The binder covers a patch of the glutaredoxin domain-containing protein from Floricoccus tropicus where hydrophobic helical side chains lie beside exposed loops, with lysines and an arginine supplying positive charge.

Target sequence: MQQVTIYTKSNCQPCKILKKHLTSKGIEFQELSIFDYIDELKEAGFRSAPVIKIDDEMFTGLDMNKLKTLLH

Starting nanobody: EVQLVESGGGLVQPGGSLRLSCAASGFTISSYIMAWFRQAPGKEREGVSGIEVGDGDTYYADSVKGRFTISSDNAKNTVYLQMNSLRPEDTAVYYCARLEGWLDIASPDSEDNYWGKGTLVTVSS

This is the structural model for those sequences.
Amino acid sequence: MQQVTIYTKSNCQPCKILKKHLTSKGIEFQELSIFDYIDELKEAGFRSAPVIKIDDEMFTGLDMNKLKTLLH
Amino acid sequence: EVQLVESGGGLVQPGGSLRLSCAASGFTISSYIMAWFRQAPGKEREGVSGIEVGDGDTYYADSVKGRFTISSDNAKNTVYLQMNSLRPEDTAVYYCARLEGWLDIASPDSEDNYWGKGTLVTVSS
Repeated sequence: MQQVTIYTKSNCQPCKILKKHLTSKGIEFQELSIFDYIDELKEAGFRSAPVIKIDDEMFTGLDMNKLKTLLH
Repeated sequence: EVQLVESGGGLVQPGGSLRLSCAASGFTISSYIMAWFRQAPGKEREGVSGIEVGDGDTYYADSVKGRFTISSDNAKNTVYLQMNSLRPEDTAVYYCARLEGWLDIASPDSEDNYWGKGTLVTVSS
């Protein structure tokens, strides 16, 4: 049972792509705004939306190869 | 060559207002995230507000929300910060920046962001 959280913003085409991918695979996820988590996300090394967190690890939300290896 | 020139700083009493300007050259602001940072003496530089000029998305730090308004004039290639209801804790050097990503507003130390020289705002009786 994986916990999936995505951090997105408005007017973000890569965010839409990420959400469509997760939905098409039937993966449930929590969606949060990057603007509510700016300090945490920047400290983790990210510069822009989207960011995806799977369990305790965060990744850029457009690394589809990594997503395939981490999502069941 | 990218340049950002701030203006409009000065001495103002508590409760007063100032409007800062950031004139950009060497690029067109409409394709970028433009932001205001500030640094008070002895403190780290902090993000105040940002605007993604092309889509109109804005961000405000909690400490300024409701008091400050960021805007742009694309014809003048200029970004503004309207500062109302000023408080002594707003005293700082204010910097204009062009950011590569929204999350750079949390930390101003990025190597590929661009900065102005700053303009001093002093809020005191």

Numbering runs sequentially along each chain, not by an antibody scheme. Initially, the binder's CDR2 loop pairs Glu52, Asp55 and Asp57 with target Lys9. Its CDR3 loop sets Leu103 against target Ile34, Ile38 and Leu41, and offers acidic side chains to target Lys42 and Arg47.

All structures and binding effects here, however plausible, are computed rather than measured. Replacements are always in the binder, and each variant is built on and compared with the reference, the best design so far.

## Variant 1

True or false: would Asp57Asn + Gly101Val boost affinity? False; predicted affinity goes down.

Neutral Asn57 gives up the salt bridge to target Lys9 and the hydrogen bond to Asn11, bonding instead to the Ser10 backbone. Val101 rests against target Arg47, but neighbouring binder Trp102 loses its backbone hydrogen bond to that residue. Either disturbance could explain the decline.

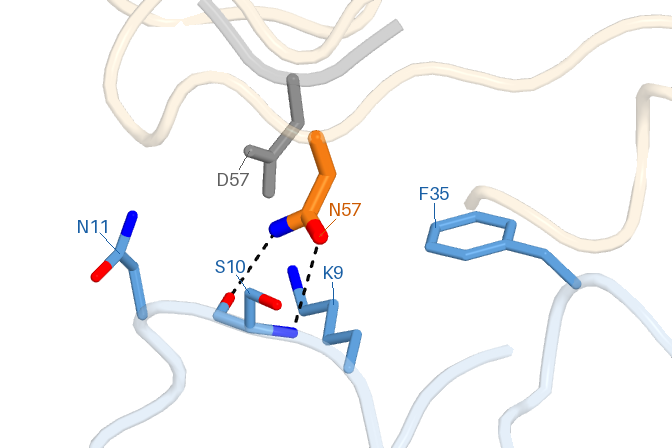
Asp57Asn near target Lys9, Ser10 and Asn11, with the old side chain gray, the new one orange and target residues blue. Dashes in these pictures mark polar contacts in a single prediction; the text counts only contacts that most of the models share.

## Variant 2

After Trp102Tyr + Asp112Asn, how well does the nanobody bind? It is predicted to bind far less well.

No reliable pose emerges, so only the old contacts offer clues. Binder Trp102 lies against target Lys9 and Phe35, which a smaller ring may cover poorly, and neutralising Asp112 removes a charged partner for target Arg47.

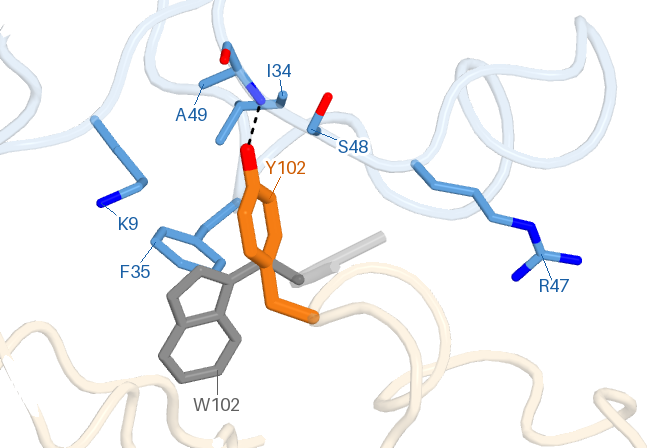
Trp102Tyr near target Lys9, Phe35 and Arg47.

## Variant 3

How does predicted affinity change with Leu103Phe + Asp112Asn? It falls.

Phe103 touches the same target residues as leucine, but both it and binder Trp102 lose their backbone hydrogen bonds to target Arg47. The bulkier ring may displace the loop. Asn112 also forfeits a salt bridge to Arg47, so the blame cannot be assigned.

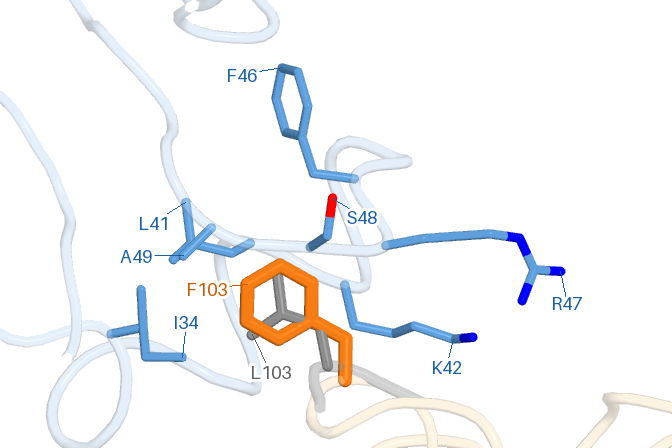
Leu103Phe among target Ile34, Leu41, Phe46 and Arg47.

## Variant 4

Should I expect Tyr59Asp + Asp104Asn to boost binding? No, expect a steep decline.

The variant cannot be placed with confidence. In the reference, Tyr59 covers target Phe35 and Ile38, while Asp104 pairs with target Lys42 and Arg47. The replacements probably put charge beside a hydrophobic surface while removing it where it is useful.

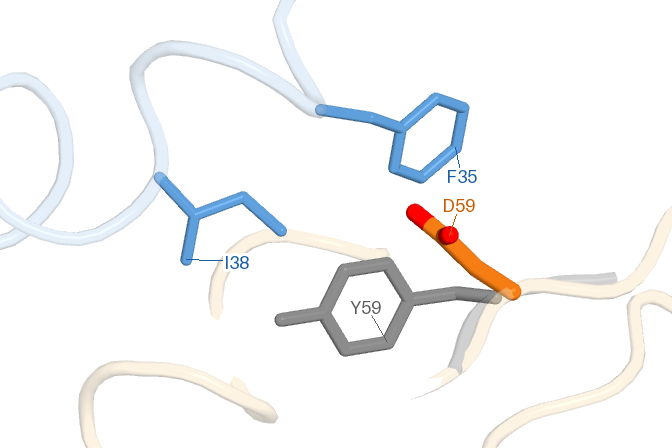
Tyr59Asp laid onto the reference pose, beside target Phe35 and Ile38.

## Variant 5

What does Ser107Asp + Ser110Arg do to the interaction? It greatly loosens the modelled interaction.

Asp107 touches target Lys42 as serine does, without gaining a salt bridge. Arg110 brings positive charge close to target Arg47, which serine only grazes, making repulsion a likely cost. Binder Leu103 and Asp104 also lose their hold on target Lys42.

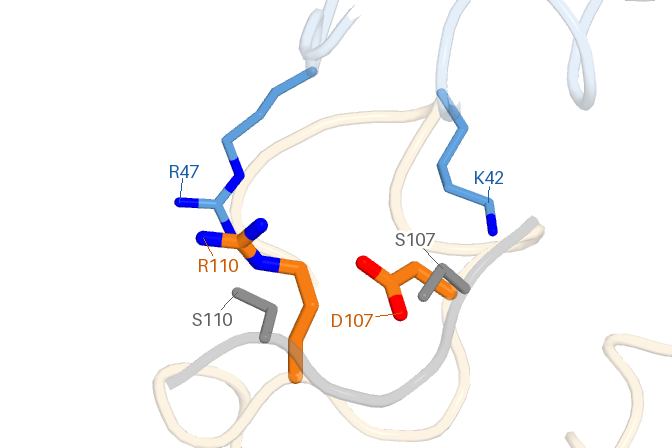
Ser107Asp + Ser110Arg beside target Lys42 and Arg47.

## Variant 6

True or false: would Tyr59Val + Asp104Ile boost affinity? False; predicted affinity drops sharply.

The binding geometry is unresolved. Valine is hydrophobic but may be too short to replace tyrosine against target Phe35 and Ile38, and isoleucine cannot reproduce aspartate's salt bridges to target Lys42 and Arg47.

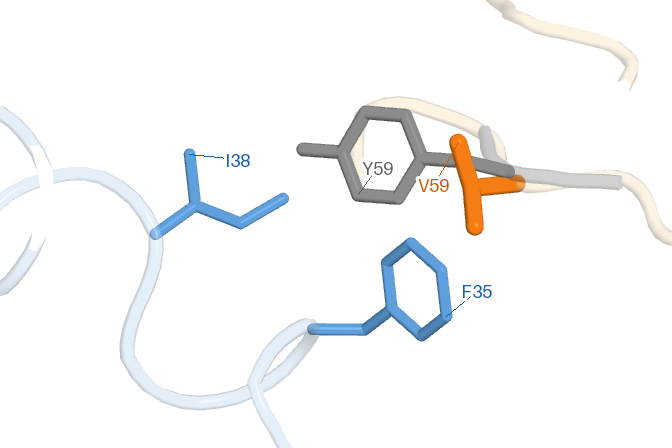
Tyr59Val laid onto the reference pose, beside target Phe35 and Ile38.

## Variant 7

After Asp55Leu + Ala106Ile, how well does the nanobody bind? It is predicted to bind far better, and this variant becomes the reference.

The pose shifts. Leu55 trades aspartate's salt bridge with target Lys9 for contact with Pro14 and a backbone hydrogen bond to Gln13. Ile106 covers target Phe35 and Ile38, where alanine meets Ile38 and Lys42. Binder Glu52 and Asp57 also lose their salt bridges to Lys9, and Asp57 settles along target Asn11, Cys12 and Gln13. Better hydrophobic packing plausibly outweighs the lost charge pairs, though neither replacement is tested alone.

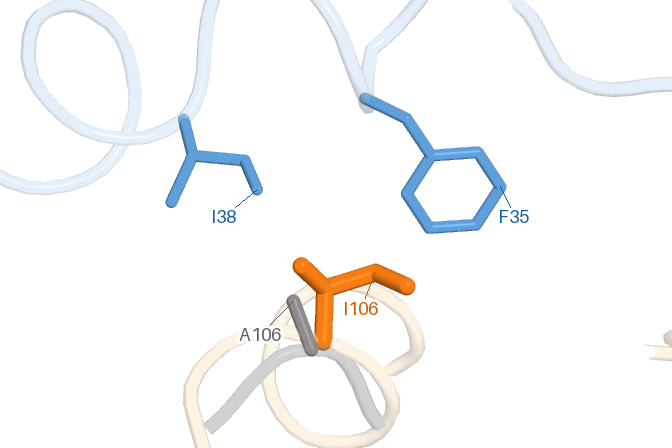
Ala106Ile beside target Phe35 and Ile38, with the old binder laid onto the new pose.

## Variant 8

How does predicted affinity change with Tyr59Ser + Gly101Ala? It falls steeply.

There is no dependable structure to inspect. Serine lacks the ring that Tyr59 lays on target Phe35. Binder Gly101 only brushes target Arg47 and Ser48, so any cost there may involve loop shape, since glycine allows conformations that alanine disfavors.

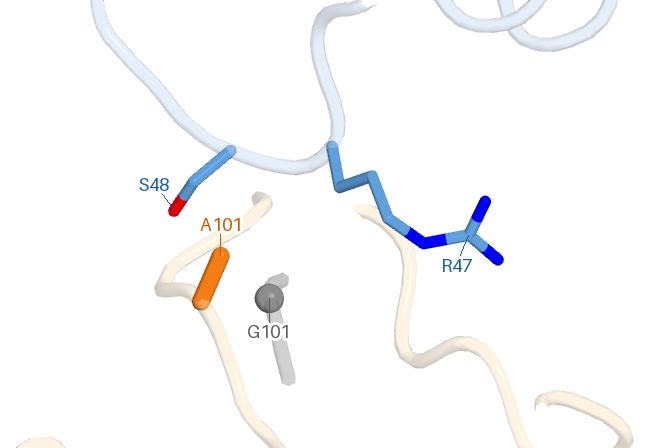
Gly101Ala laid onto the reference pose, near target Arg47 and Ser48.

## Variant 9

Should I expect Asp57Leu + Ser110Ile to boost binding? No, expect a large decline.

The pose becomes uncertain. Leucine's side chain cannot keep the hydrogen bond from Asp57 to the backbone of target Gln13, which may matter on this polar loop. Binder Ser110 hardly reaches target Arg47, so its contacts explain little.

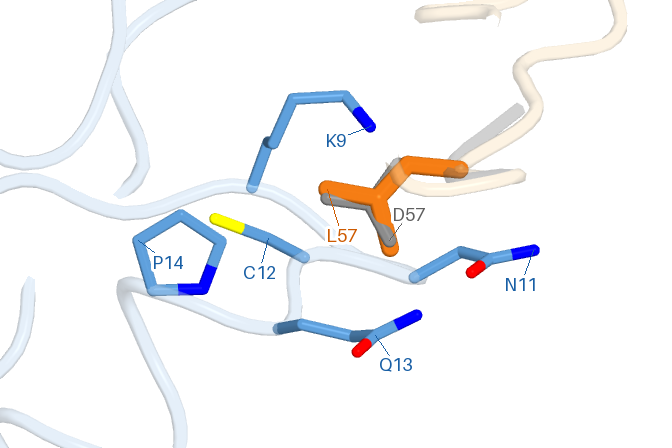
Asp57Leu laid onto the reference pose, near target Asn11, Cys12 and Gln13.

## Variant 10

What does Gly56Ser + Asp57Gln do to the interaction? It tightens the modelled interaction, and both replacements join the reference.

Whereas glycine merely skims target Asn11, Ser56 lies against Gln13 and bonds to it backbone to backbone. Gln57 leaves Gln13, stays on target Cys12, and hydrogen-bonds to Lys9 and the Ala49 backbone. Its longer side chain, able both to donate and to accept hydrogen bonds, seems suited to linking these target loops. Binder Thr58 now pairs its backbone with that of target Asn11.

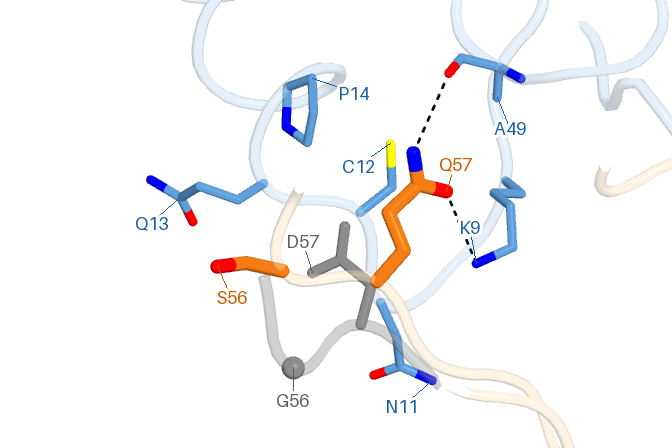
Gly56Ser + Asp57Gln among target Lys9, Cys12, Gln13 and Ala49.

## Variant 11

True or false: would Gln57Asp + Leu103Phe boost affinity? False; predicted affinity goes far down.

No convincing complex forms in the prediction. Aspartate is probably too short to link target Lys9 and Ala49 as glutamine does, and phenylalanine may crowd leucine's site between target Ile34, Ile38 and Leu41.

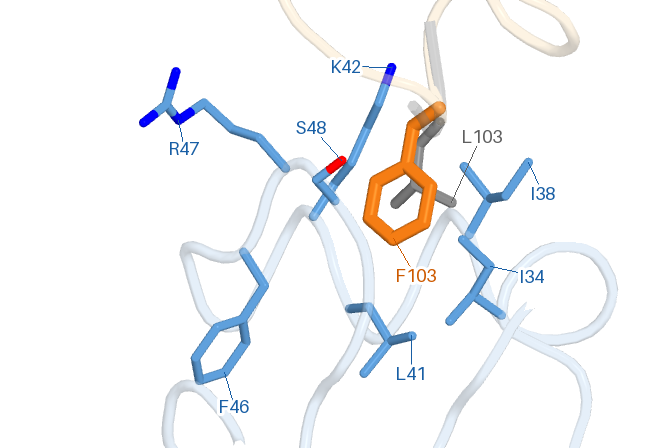
Leu103Phe among target Ile34, Ile38, Leu41 and Arg47.

## Variant 12

After Leu103Lys + Ile105Asn, how well does the nanobody bind? Much less well, by prediction.

Its placement is unreliable, but both original residues meet hydrophobic surface: Leu103 sits among target Ile34, Phe35, Ile38 and Leu41, and Ile105 touches Phe35. Burying charged or polar groups there would likely cost favorable contacts with water.

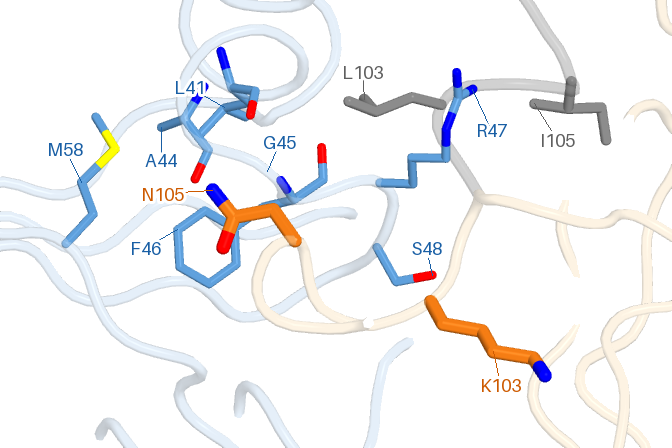
Leu103Lys + Ile105Asn laid onto the reference pose, near target Leu41, Phe46 and Arg47.

## Variant 13

How does predicted affinity change with Gln57Pro + Trp102Thr? It falls a long way.

Pro57 makes no lasting contact, abandoning glutamine's bonds to target Lys9 and Ala49, and binder Ser56 releases target Gln13. Thr102 keeps tryptophan's backbone bonds to target Arg47 and Ser48 and even adds contacts, while salt bridges return elsewhere. This suggests that disruption of CDR2 outweighs those gains, although losing tryptophan's bulk may also hurt.

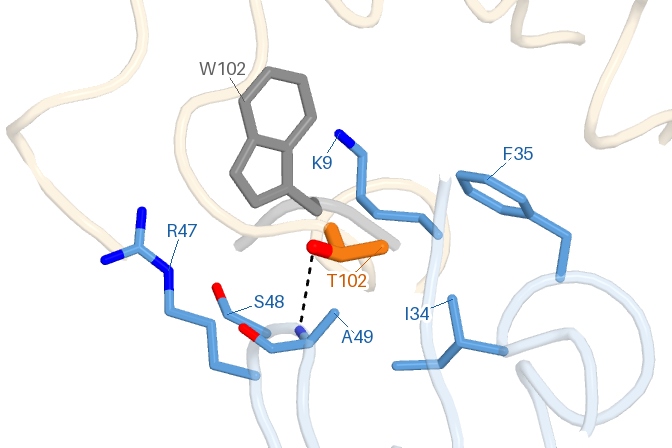
Trp102Thr near target Lys9, Arg47, Ser48 and Ala49.

## Variant 14

Should I expect Leu55Ser + Ser56Gly to boost binding? No, expect a severe decline.

Without a trustworthy pose, the explanation is tentative. Serine offers target Pro14 much less hydrophobic surface than Leu55 does, and glycine may loosen the backbone that pairs with target Gln13. Variant 7 accommodates Gly56, which casts suspicion on losing the leucine.

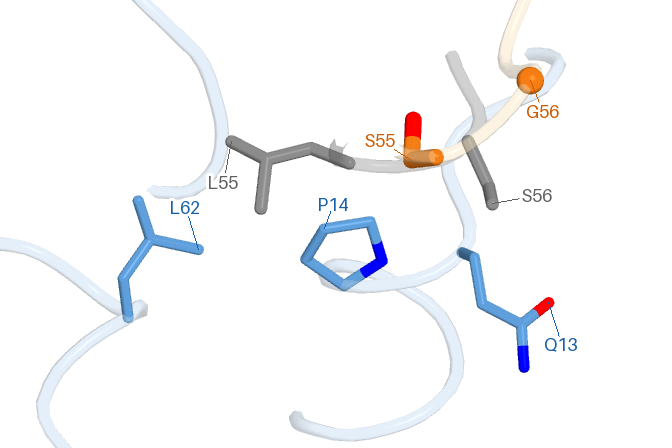
Leu55Ser + Ser56Gly laid onto the reference pose, near target Gln13, Pro14 and Leu62.

## Variant 15

What does Ser56Gly + Leu103Phe do to the interaction? It loosens the predicted interaction drastically.

The model settles on no clear arrangement. Binder Ser56 and Leu103 make backbone bonds to target Gln13 and Arg47 respectively, so added flexibility at one and added bulk at the other may unsettle both loops.

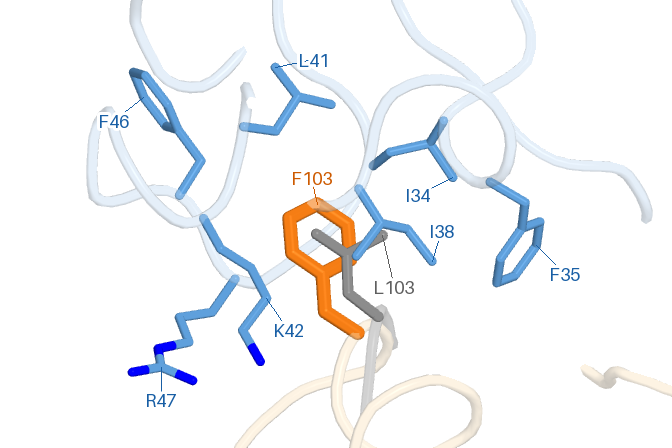
Leu103Phe among target Ile34, Phe35, Ile38 and Leu41.

## Variant 16

True or false: would Gln57Tyr + Gly101Gln boost affinity? False; computed affinity plunges.

The binder's position is left in doubt. A rigid tyrosine ring probably cannot copy glutamine's bonds to target Lys9 and Ala49. Gln101 adds bulk near target Arg47 and Ser48, where glycine makes little contact, and may distort CDR3.

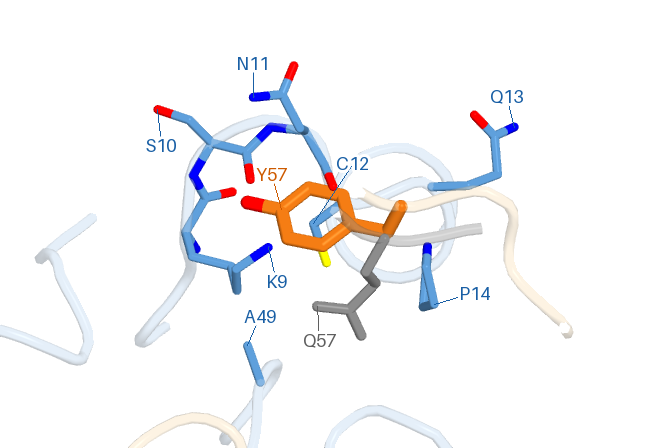
Gln57Tyr laid onto the reference pose, near target Lys9, Cys12 and Ala49.

## Variant 17

After Ser56Asp + Leu103Phe, how well does the nanobody bind? It is expected to bind far more weakly.

Again no pose is credible. Aspartate introduces charge where Ser56 fits against target Gln13, and phenylalanine may disturb the backbone pairing with target Arg47, as variant 3 suggests.

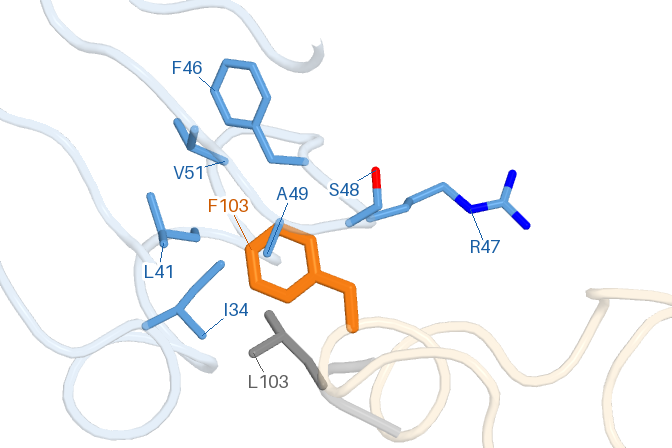
Leu103Phe among target Ile34, Leu41, Phe46 and Val51.

## Variant 18

How does predicted affinity change with Trp102Phe + Leu103Phe? It falls sharply.

The new contacts cannot be established. In the reference, Trp102 touches target Lys9 and Ser48, Leu103 fills the hydrophobic site, and both bond to the backbone of target Arg47. Both replacements stay hydrophobic, suggesting that shape matters too.

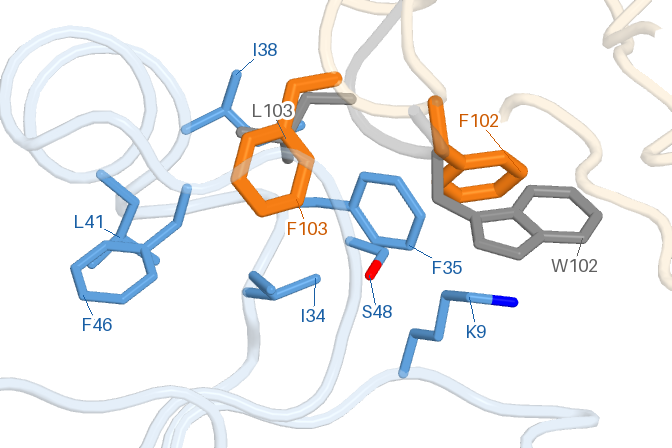
Trp102Phe + Leu103Phe near target Lys9, Ile34, Phe35 and Leu41.

## What the target wants

The best design overall is variant 10, carrying Asp55Leu + Gly56Ser + Asp57Gln + Ala106Ile. It is predicted to bind far better than the start, with a confidently modelled interface.

Final sequence: EVQLVESGGGLVQPGGSLRLSCAASGFTISSYIMAWFRQAPGKEREGVSGIEVGLSQTYYADSVKGRFTISSDNAKNTVYLQMNSLRPEDTAVYYCARLEGWLDIISPDSEDNYWGKGTLVTVSS

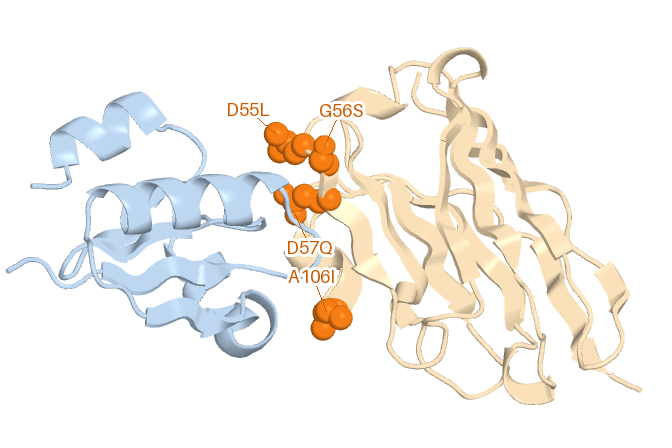
The final complex, with the target pale blue, the binder pale orange and side chains that differ from the start as orange spheres.

The predictions favor a well-fitted hydrophobic centre: binder Leu103 among target Ile34, Phe35, Ile38 and Leu41, supported by binder Tyr59, Ile105 and Ile106 around Phe35. Binder Trp102 and Leu103 pair with the backbone of target Arg47, next to a retained Gly101. Acidic binder residues Glu100, Asp104 and Asp109 meet target Arg47, with Asp109 also reaching Lys42.

In CDR2, they favor hydrophobic Leu55 on target Pro14, small Ser56 against target Gln13, and the long, polar Gln57 linking target Lys9 and Ala49. Salt bridges to Lys9 appear dispensable in this arrangement.

They disfavor variants with phenylalanine or lysine at binder position 103, smaller residues at 59 or 102, larger ones at 101, hydrophobic residues or proline at 57, a neutral residue at 104, or positive charge near target Arg47. Because replacements come in pairs throughout, each single-position preference remains an inference.